# Mutating a minibinder against an ASCH domain-containing protein

The target is an ASCH domain-containing protein.

Target sequence: MKCLSVSQPYADLIIQGKKTVELRTWNTKFRGEFLVHAPLVIKTEVCKKLGIDKESLRTGVIIGRAELYDVKVYNTAKELKSDYSKHLASSEFLDHKYGFLLKNPKELRVPIPYKGSLGIF

Starting binder: QRIARLSEYELNEAELEFYMEIFISLAEEIGSGNATPATKSILRTLYSSFSEEQKKSFPSSEREFIEKLLQ

The predicted pose of the binder on its target:
């Protein structure tokens, strides 16, 4: 099973089903289930904007899985901003033109400790 | 939790299957030479944290594959 590292709070938002689009600067042909890994880095300003307590966030762990079913290409900042309710990303992601479309998030009962990078897809 | 042991959790069948899918996936990457040494350490730690009862809920071929890899 492939793995993707997603900085908190975005990793938790994916597993909770609140974030259904993950923004990247690169494309992929991969489709299917992947493990969601939360690295040690927390995006503190995002936590403030979304009202998330950063002390509640899990880091250095695999937290669950989701399914990548398609990739949307954003050609303009307007298109990207129109999907804000899906990606929840701050303005620092305006140059991220690939939206990984996610469904079927599933959380692990007990997160799996991991402090490195698993293979990405 | 101080020391995470999966044997201390009452995991249902779907949860056990999810963990086993992850273990098999990690084991396959180790066996193919596509994984880092950290992957084997993670697999060893997590697999050994299951009770023998939890492990017996899995197909014997999958148990044997993982256990042989971790020798």
């Amino acid at each position: 099973m492939k793995c993707l590292s997603v900085s908190q709070p975005y990793a938790d938002l994916i597993i909770q089903g609140k974030k259904t689009v993950e923004l990247r600067t690169w494309n992929t042909k991969f489709r299917g289930e992947f493990l969601v890994h939360a690295p040690l880095v927390i995006k503190t300003e995002v936590c403030k904007k979304l009202g998330i307590d950063k002390e509640s966030l899990r880091t250095g762990v695999i937290i669950g899985r989701a399914e990548l079913y398609d990739v949307k290409v954003y050609n303009t900042a307007k298109e990207l901003k129109s999907d804000y309710s899906k990606h929840l990303a701050s303005s620092e992601f305006l140059d991220h033109k690939y939206g990984f479309l996610l469904k079927n998030p599933k959380e692990l009962r007990v997160p799996i400790p991991y402090k490195g990078s698993l293979g990405i897809f | 939790q101080r020391i995470a042991r999966l044997s201390e959790y009452e995991l249902n069948e779907a949860e056990l299957e999810f963990y086993m899918e992850i273990f098999i996936s990690l084991a396959e990457e180790i066996g193919s030479g596509n994984a880092t040494p950290a992957t084997k350490s993670i697999l060893r730690t997590l697999y050994s944290s299951f009770s023998e009862e939890q492990k017996k809920s899995f197909p014997s071929s999958e148990r044997e594959f993982i256990e042989k890899l971790l020798q």

All structures and effects on binding here are computed, not measured, and may be mistaken.

## 1. E to W at position 15

Q: The binder's E15, in helix 1, lies against target R109 and forms a salt bridge with it. Does tryptophan here favour binding or disfavour it?

A: It is predicted to disfavour it, so the starting binder remains the working design. No reliable pose emerges, leaving the new contacts unknown. The large ring may be hard to accommodate.

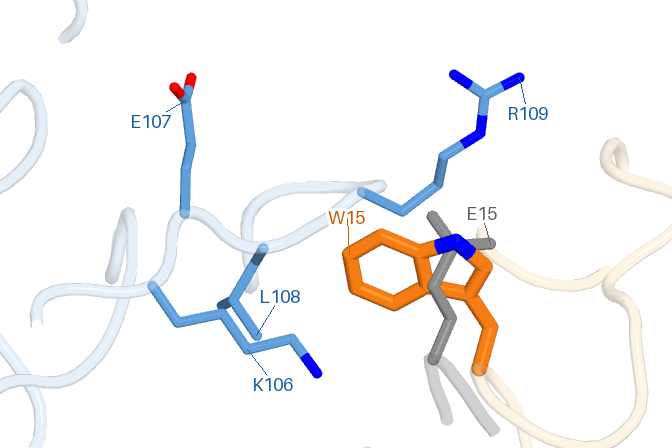
E to W at position 15 near target K106, E107, L108 and R109, with the old side chain gray, the new one orange and target residues blue. Here and below, any dashes link polar atoms that lie close in one sampled model; some don't hold up in repeat predictions, and the text doesn't count them.

## 2. L to I at position 11

Q: The binder's loop residue L11 also touches target R109. What would you expect isoleucine to do to binding, if anything?

A: The prediction is weaker binding, so leucine stays. The pose is again too uncertain to interpret, though branching closer to the backbone may suit this loop poorly.

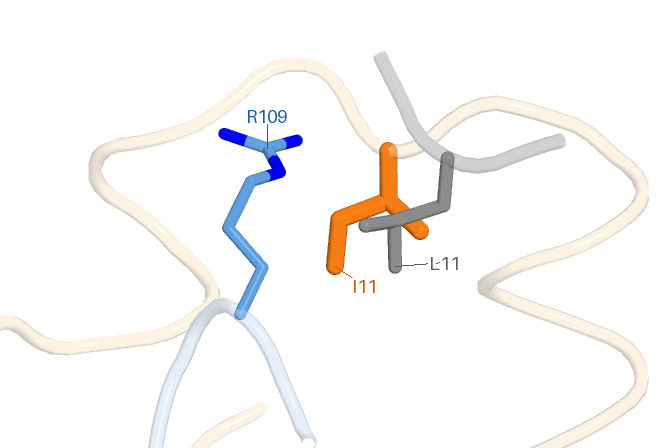
L to I at position 11, beside target R109.

## 3. A to Y at position 4

Q: The binder's loop residue A4 only grazes target V110. Does a tyrosine variant retain less affinity than the working design?

A: No, its predicted affinity is about the same, and it is not kept. Tyrosine reaches target V61, V110, P111 and P113, but the binder shifts, and contacts lost elsewhere may offset the gains.

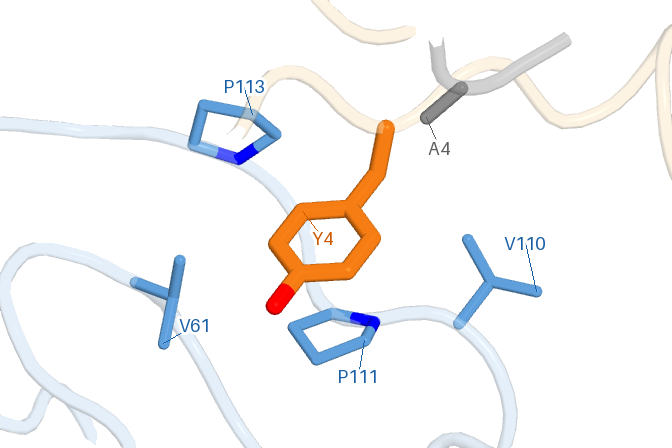
A to Y at position 4, with target V61, V110, P111 and P113.

## 4. A to L at position 4

Q: Does replacing that same alanine, at the edge of target V110, with leucine favour binding or disfavour it?

A: It favours predicted binding and enters the working design. Leucine meets target V110, I112 and P113, a nonpolar patch that plausibly suits its hydrocarbon side chain. The binder shifts, giving up some contacts while helix 2 gains others with target I62 and Y114.

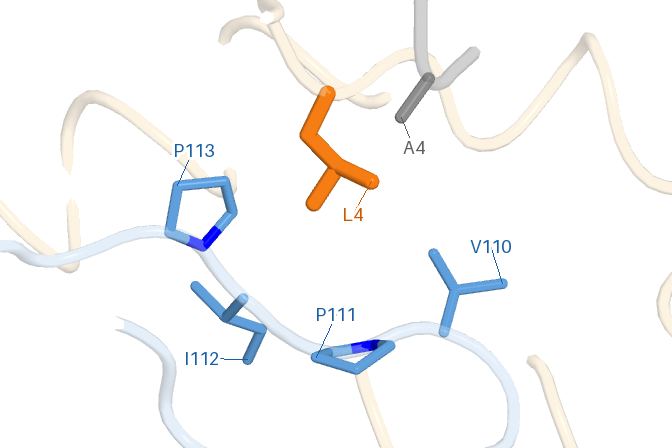
A to L at position 4, with target V110, P111, I112 and P113.

## 5. T to I at position 45

Q: The binder's T45, in helix 2, brushes target I112 and P113. What would you expect from isoleucine?

A: Probably nothing: computed binding hardly changes, and threonine stays. Isoleucine rests on target P113, apparently too small a gain to matter alone.

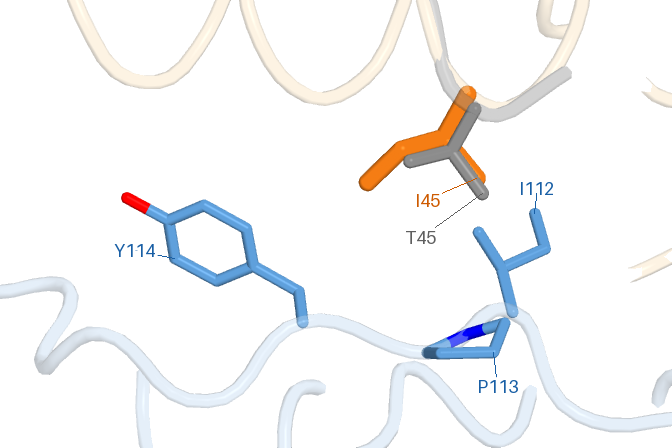
T to I at position 45, with target I112, P113 and Y114.

## 6. E to D at position 29

Q: The binder's E29, in helix 1, scarcely reaches target M1 and K2. Does an aspartate variant retain less affinity?

A: No, it is predicted to hold more, and becomes the working design. Aspartate hydrogen-bonds to the backbone of target M1. The shorter side chain may position the same charge better, with less flexibility to lose.

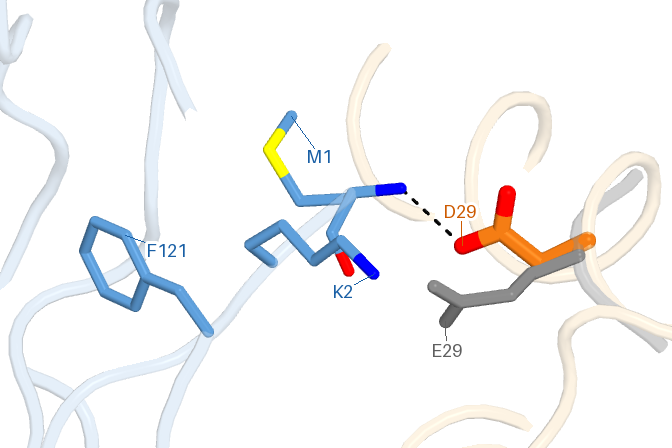
E to D at position 29, with target M1, K2 and F121.

## 7. L to Y at position 4

Q: The binder's L4 now covers target V110, I112 and P113. Does tyrosine favour binding or disfavour it?

A: It disfavours modelled binding, so leucine remains. Tyrosine trades target I112 for P111, suggesting that leucine fits the patch better. A residue that merely matches alanine is a step back from leucine.

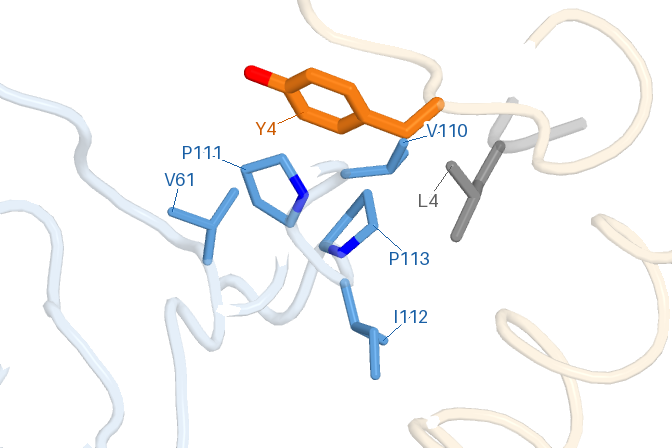
L to Y at position 4, with target V61, V110, P111, I112 and P113.

## 8. L to Q at position 11

Q: The binder's L11 leans on target R109. What would you expect polar glutamine to do here?

A: Predicted binding weakens greatly, and the mutation is dropped. Glutamine makes no lasting target contact, binder Y9 leaves target V110, and binder E15 swaps its salt bridge with target R109 for a backbone hydrogen bond. Since isoleucine also fares worse, the loop may depend on both leucine's shape and its nonpolar character.

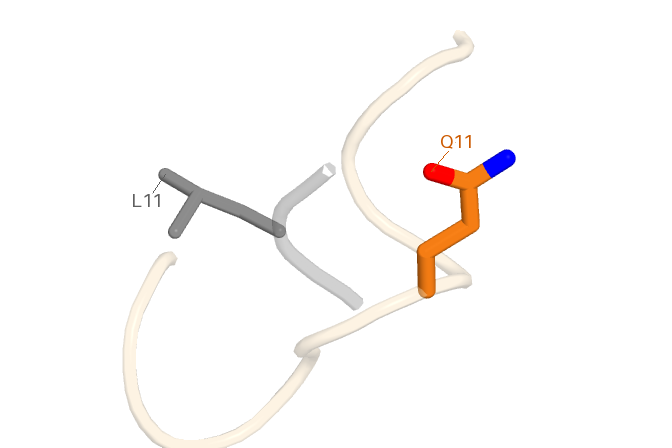
L to Q at position 11, with the old binder overlaid on the new pose and no target residue close enough to draw.

## 9. S to G at position 48, E to R at position 64

Q: Neither binder S48, in helix 2, nor E64, in helix 4, steadily touches the target. Does a variant with glycine and arginine, respectively, retain less affinity?

A: No, predicted affinity is similar, and the pair is set aside. Neither new residue engages the target, which may explain the indifference.

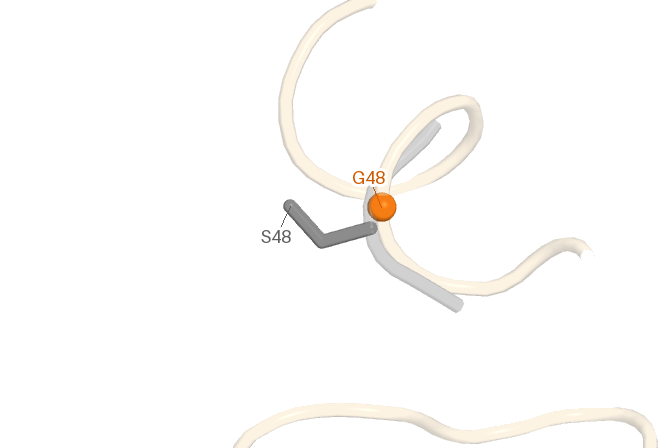
S to G at position 48, with no target residue near enough to show.

## 10. I to R at position 3

Q: The binder's loop residue I3 has no stable target contact. Does arginine favour binding or disfavour it?

A: Neither, the prediction suggests, so isoleucine stays. The added charge finds no steady partner on the target.

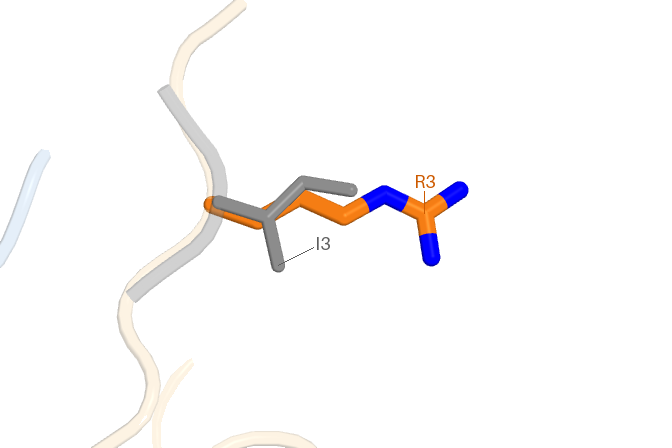
I to R at position 3, with no target residue in drawing range.

## 11. E to P at position 13

Q: The binder's E13, in helix 1, has no consistent contact with the target. What would you expect proline to do?

A: Probably nothing to binding, by the prediction, and it is not adopted. Proline makes no steady contact either. It often disrupts helices, but may be tolerated this near the start of one.

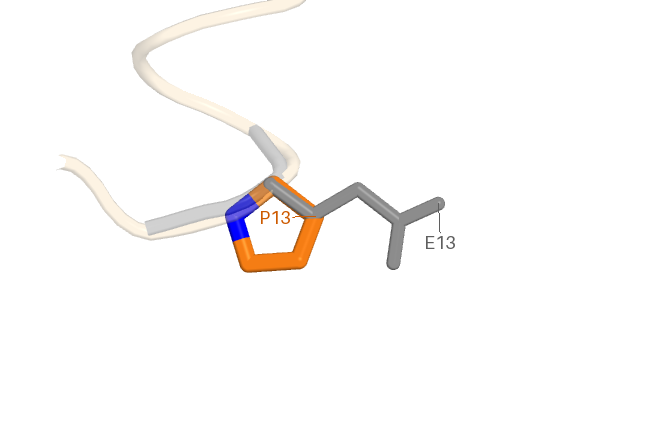
E to P at position 13, with no target residue close enough to appear.

## 12. E to Q at position 15

Q: Glutamine removes the charge that pairs binder E15 with target R109. Does this variant retain less affinity?

A: No, computed affinity is about level, and glutamate stays. Glutamine still lies against target R109 without the salt bridge. Tryptophan's setback therefore probably reflects bulk more than lost charge.

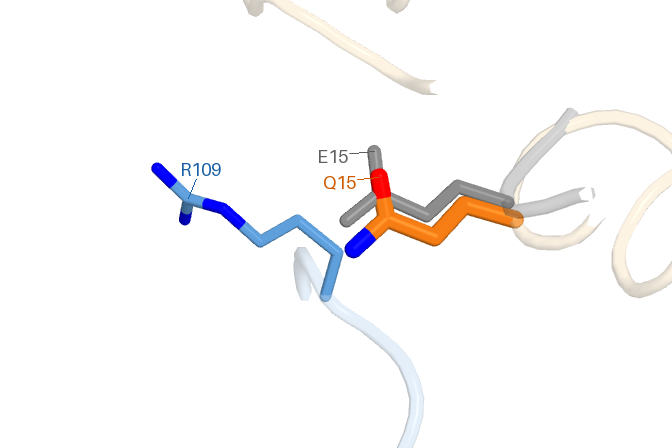
E to Q at position 15, beside target R109.

## 13. E to N at position 10, F to Q at position 18

Q: The binder's loop residue E10 skims target R109, while its F18, in helix 1, rests on target R65, K106 and L108. Do asparagine at 10 and glutamine at 18 together favour binding or disfavour it?

A: They are predicted to disfavour it, and both are dropped. Binder N10 has no steady contact, while Q18 touches target L108 and hydrogen-bonds to the backbone of E107 and R109. The pose shifts, and binder L4 leaves its patch. Losing the aromatic ring is a plausible cause, but neither mutation is tested alone.

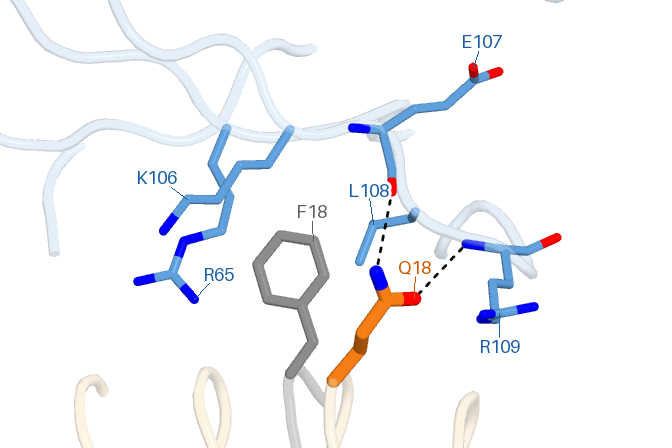
F to Q at position 18, with target R65, K106, E107, L108 and R109.

## 14. I to V at position 22

Q: The binder's I22, in helix 1, sits against target L35 and L108. What would you expect from valine, one carbon smaller?

A: Modelled binding weakens, so isoleucine stays. Valine keeps target L35 but loses L108, and is probably too short to span both leucines.

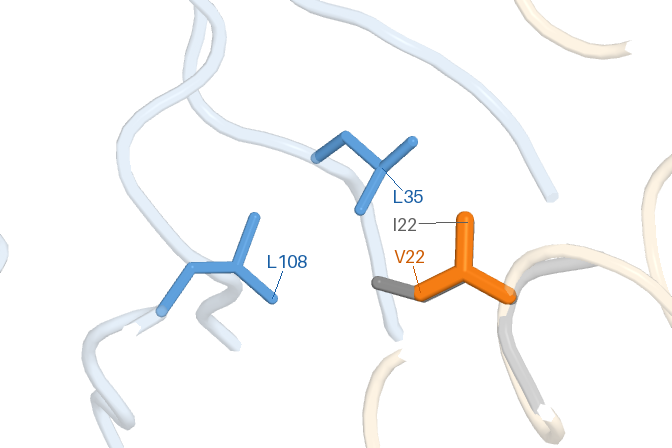
I to V at position 22, with target L35 and L108.

## 15. T to I at position 45, S to G at position 49

Q: In the binder's helix 2, T45 lightly touches target I112 and P113, and S49 has no steady contact. Does a variant with isoleucine and glycine, respectively, retain less affinity?

A: No, it is predicted to hold more, and both mutations join the working design. Binder I45 meets target P113, while G49 has no lasting partner. Binder R2 now touches target P113 and hydrogen-bonds to the backbone of T59 and G60. Isoleucine alone changes little in variant 5, so glycine or the combination may help the binder settle.

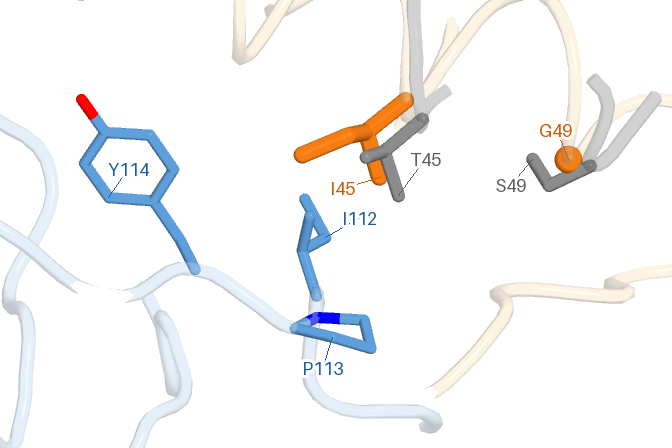
T to I at position 45 and S to G at position 49, with target I112, P113 and Y114.

## 16. I to T at position 24

Q: The binder's I24, in helix 1, makes no persistent target contact. Does threonine favour binding or disfavour it?

A: Neither, it seems from the prediction, and isoleucine remains. Threonine also lacks a target contact, so its added polarity probably matters little.

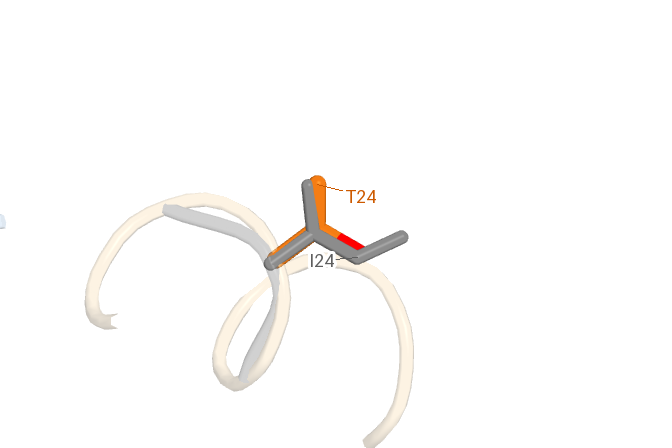
I to T at position 24, with no target residue near enough to draw.

## 17. F to A at position 23

Q: The binder's F23, also in helix 1, has no steady hold on the target. Does an alanine variant retain less affinity?

A: No, predicted affinity rises, and the mutation is kept. Alanine has no steady contact to explain this. Elsewhere, binder L6 and I22 gain contacts with target V110 and L108, and binder D29 forms a salt bridge with target K2, while packing on target R109 loosens. Removing the ring may let the helices rearrange.

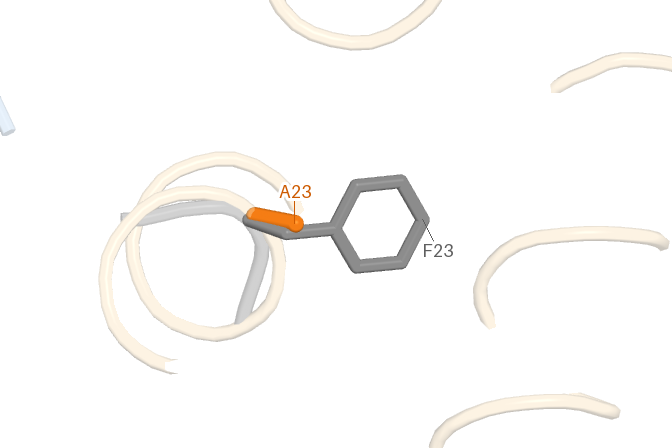
F to A at position 23, with no target residue close enough to show.

## The resulting design and what the target favours

The best design is variant 17, predicted to bind far better than the start. It carries the mutated residues L4, A23, D29, I45 and G49.

Final binder: QRILRLSEYELNEAELEFYMEIAISLAEDIGSGNATPATKSILRILYSGFSEEQKKSFPSSEREFIEKLLQ

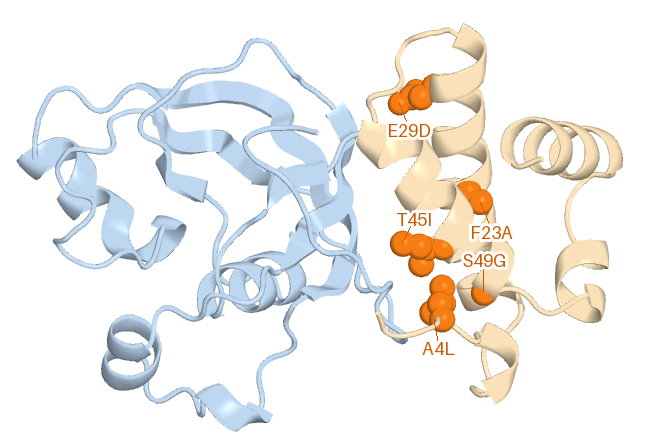
The final complex, with the target pale blue, the binder pale orange and side chains that differ from the start as orange spheres.

The predictions favour well-fitted nonpolar side chains: binder L4 on target I112 and P113, binder F18 on target R65, K106 and L108, and binder I22 across target L35 and L108. The binder's I42, I45 and L46 extend this surface over target I62, Y114 and I112.

Polar contacts complete the modelled interface. Aspartate is preferred to glutamate at binder position 29, beside target M1 and K2. Binder Y19 hydrogen-bonds to the backbone of target V110, and binder E21 pairs with target R65, though neither position is varied. Position 15 accepts glutamate or glutamine.

The predictions also favour leucine at binder position 11, alanine at 23, and glycine at 49 alongside I45, probably through indirect effects. They argue against tryptophan at 15, isoleucine or glutamine at 11, valine at 22, tyrosine in place of leucine at 4, and the pairing of N10 with Q18.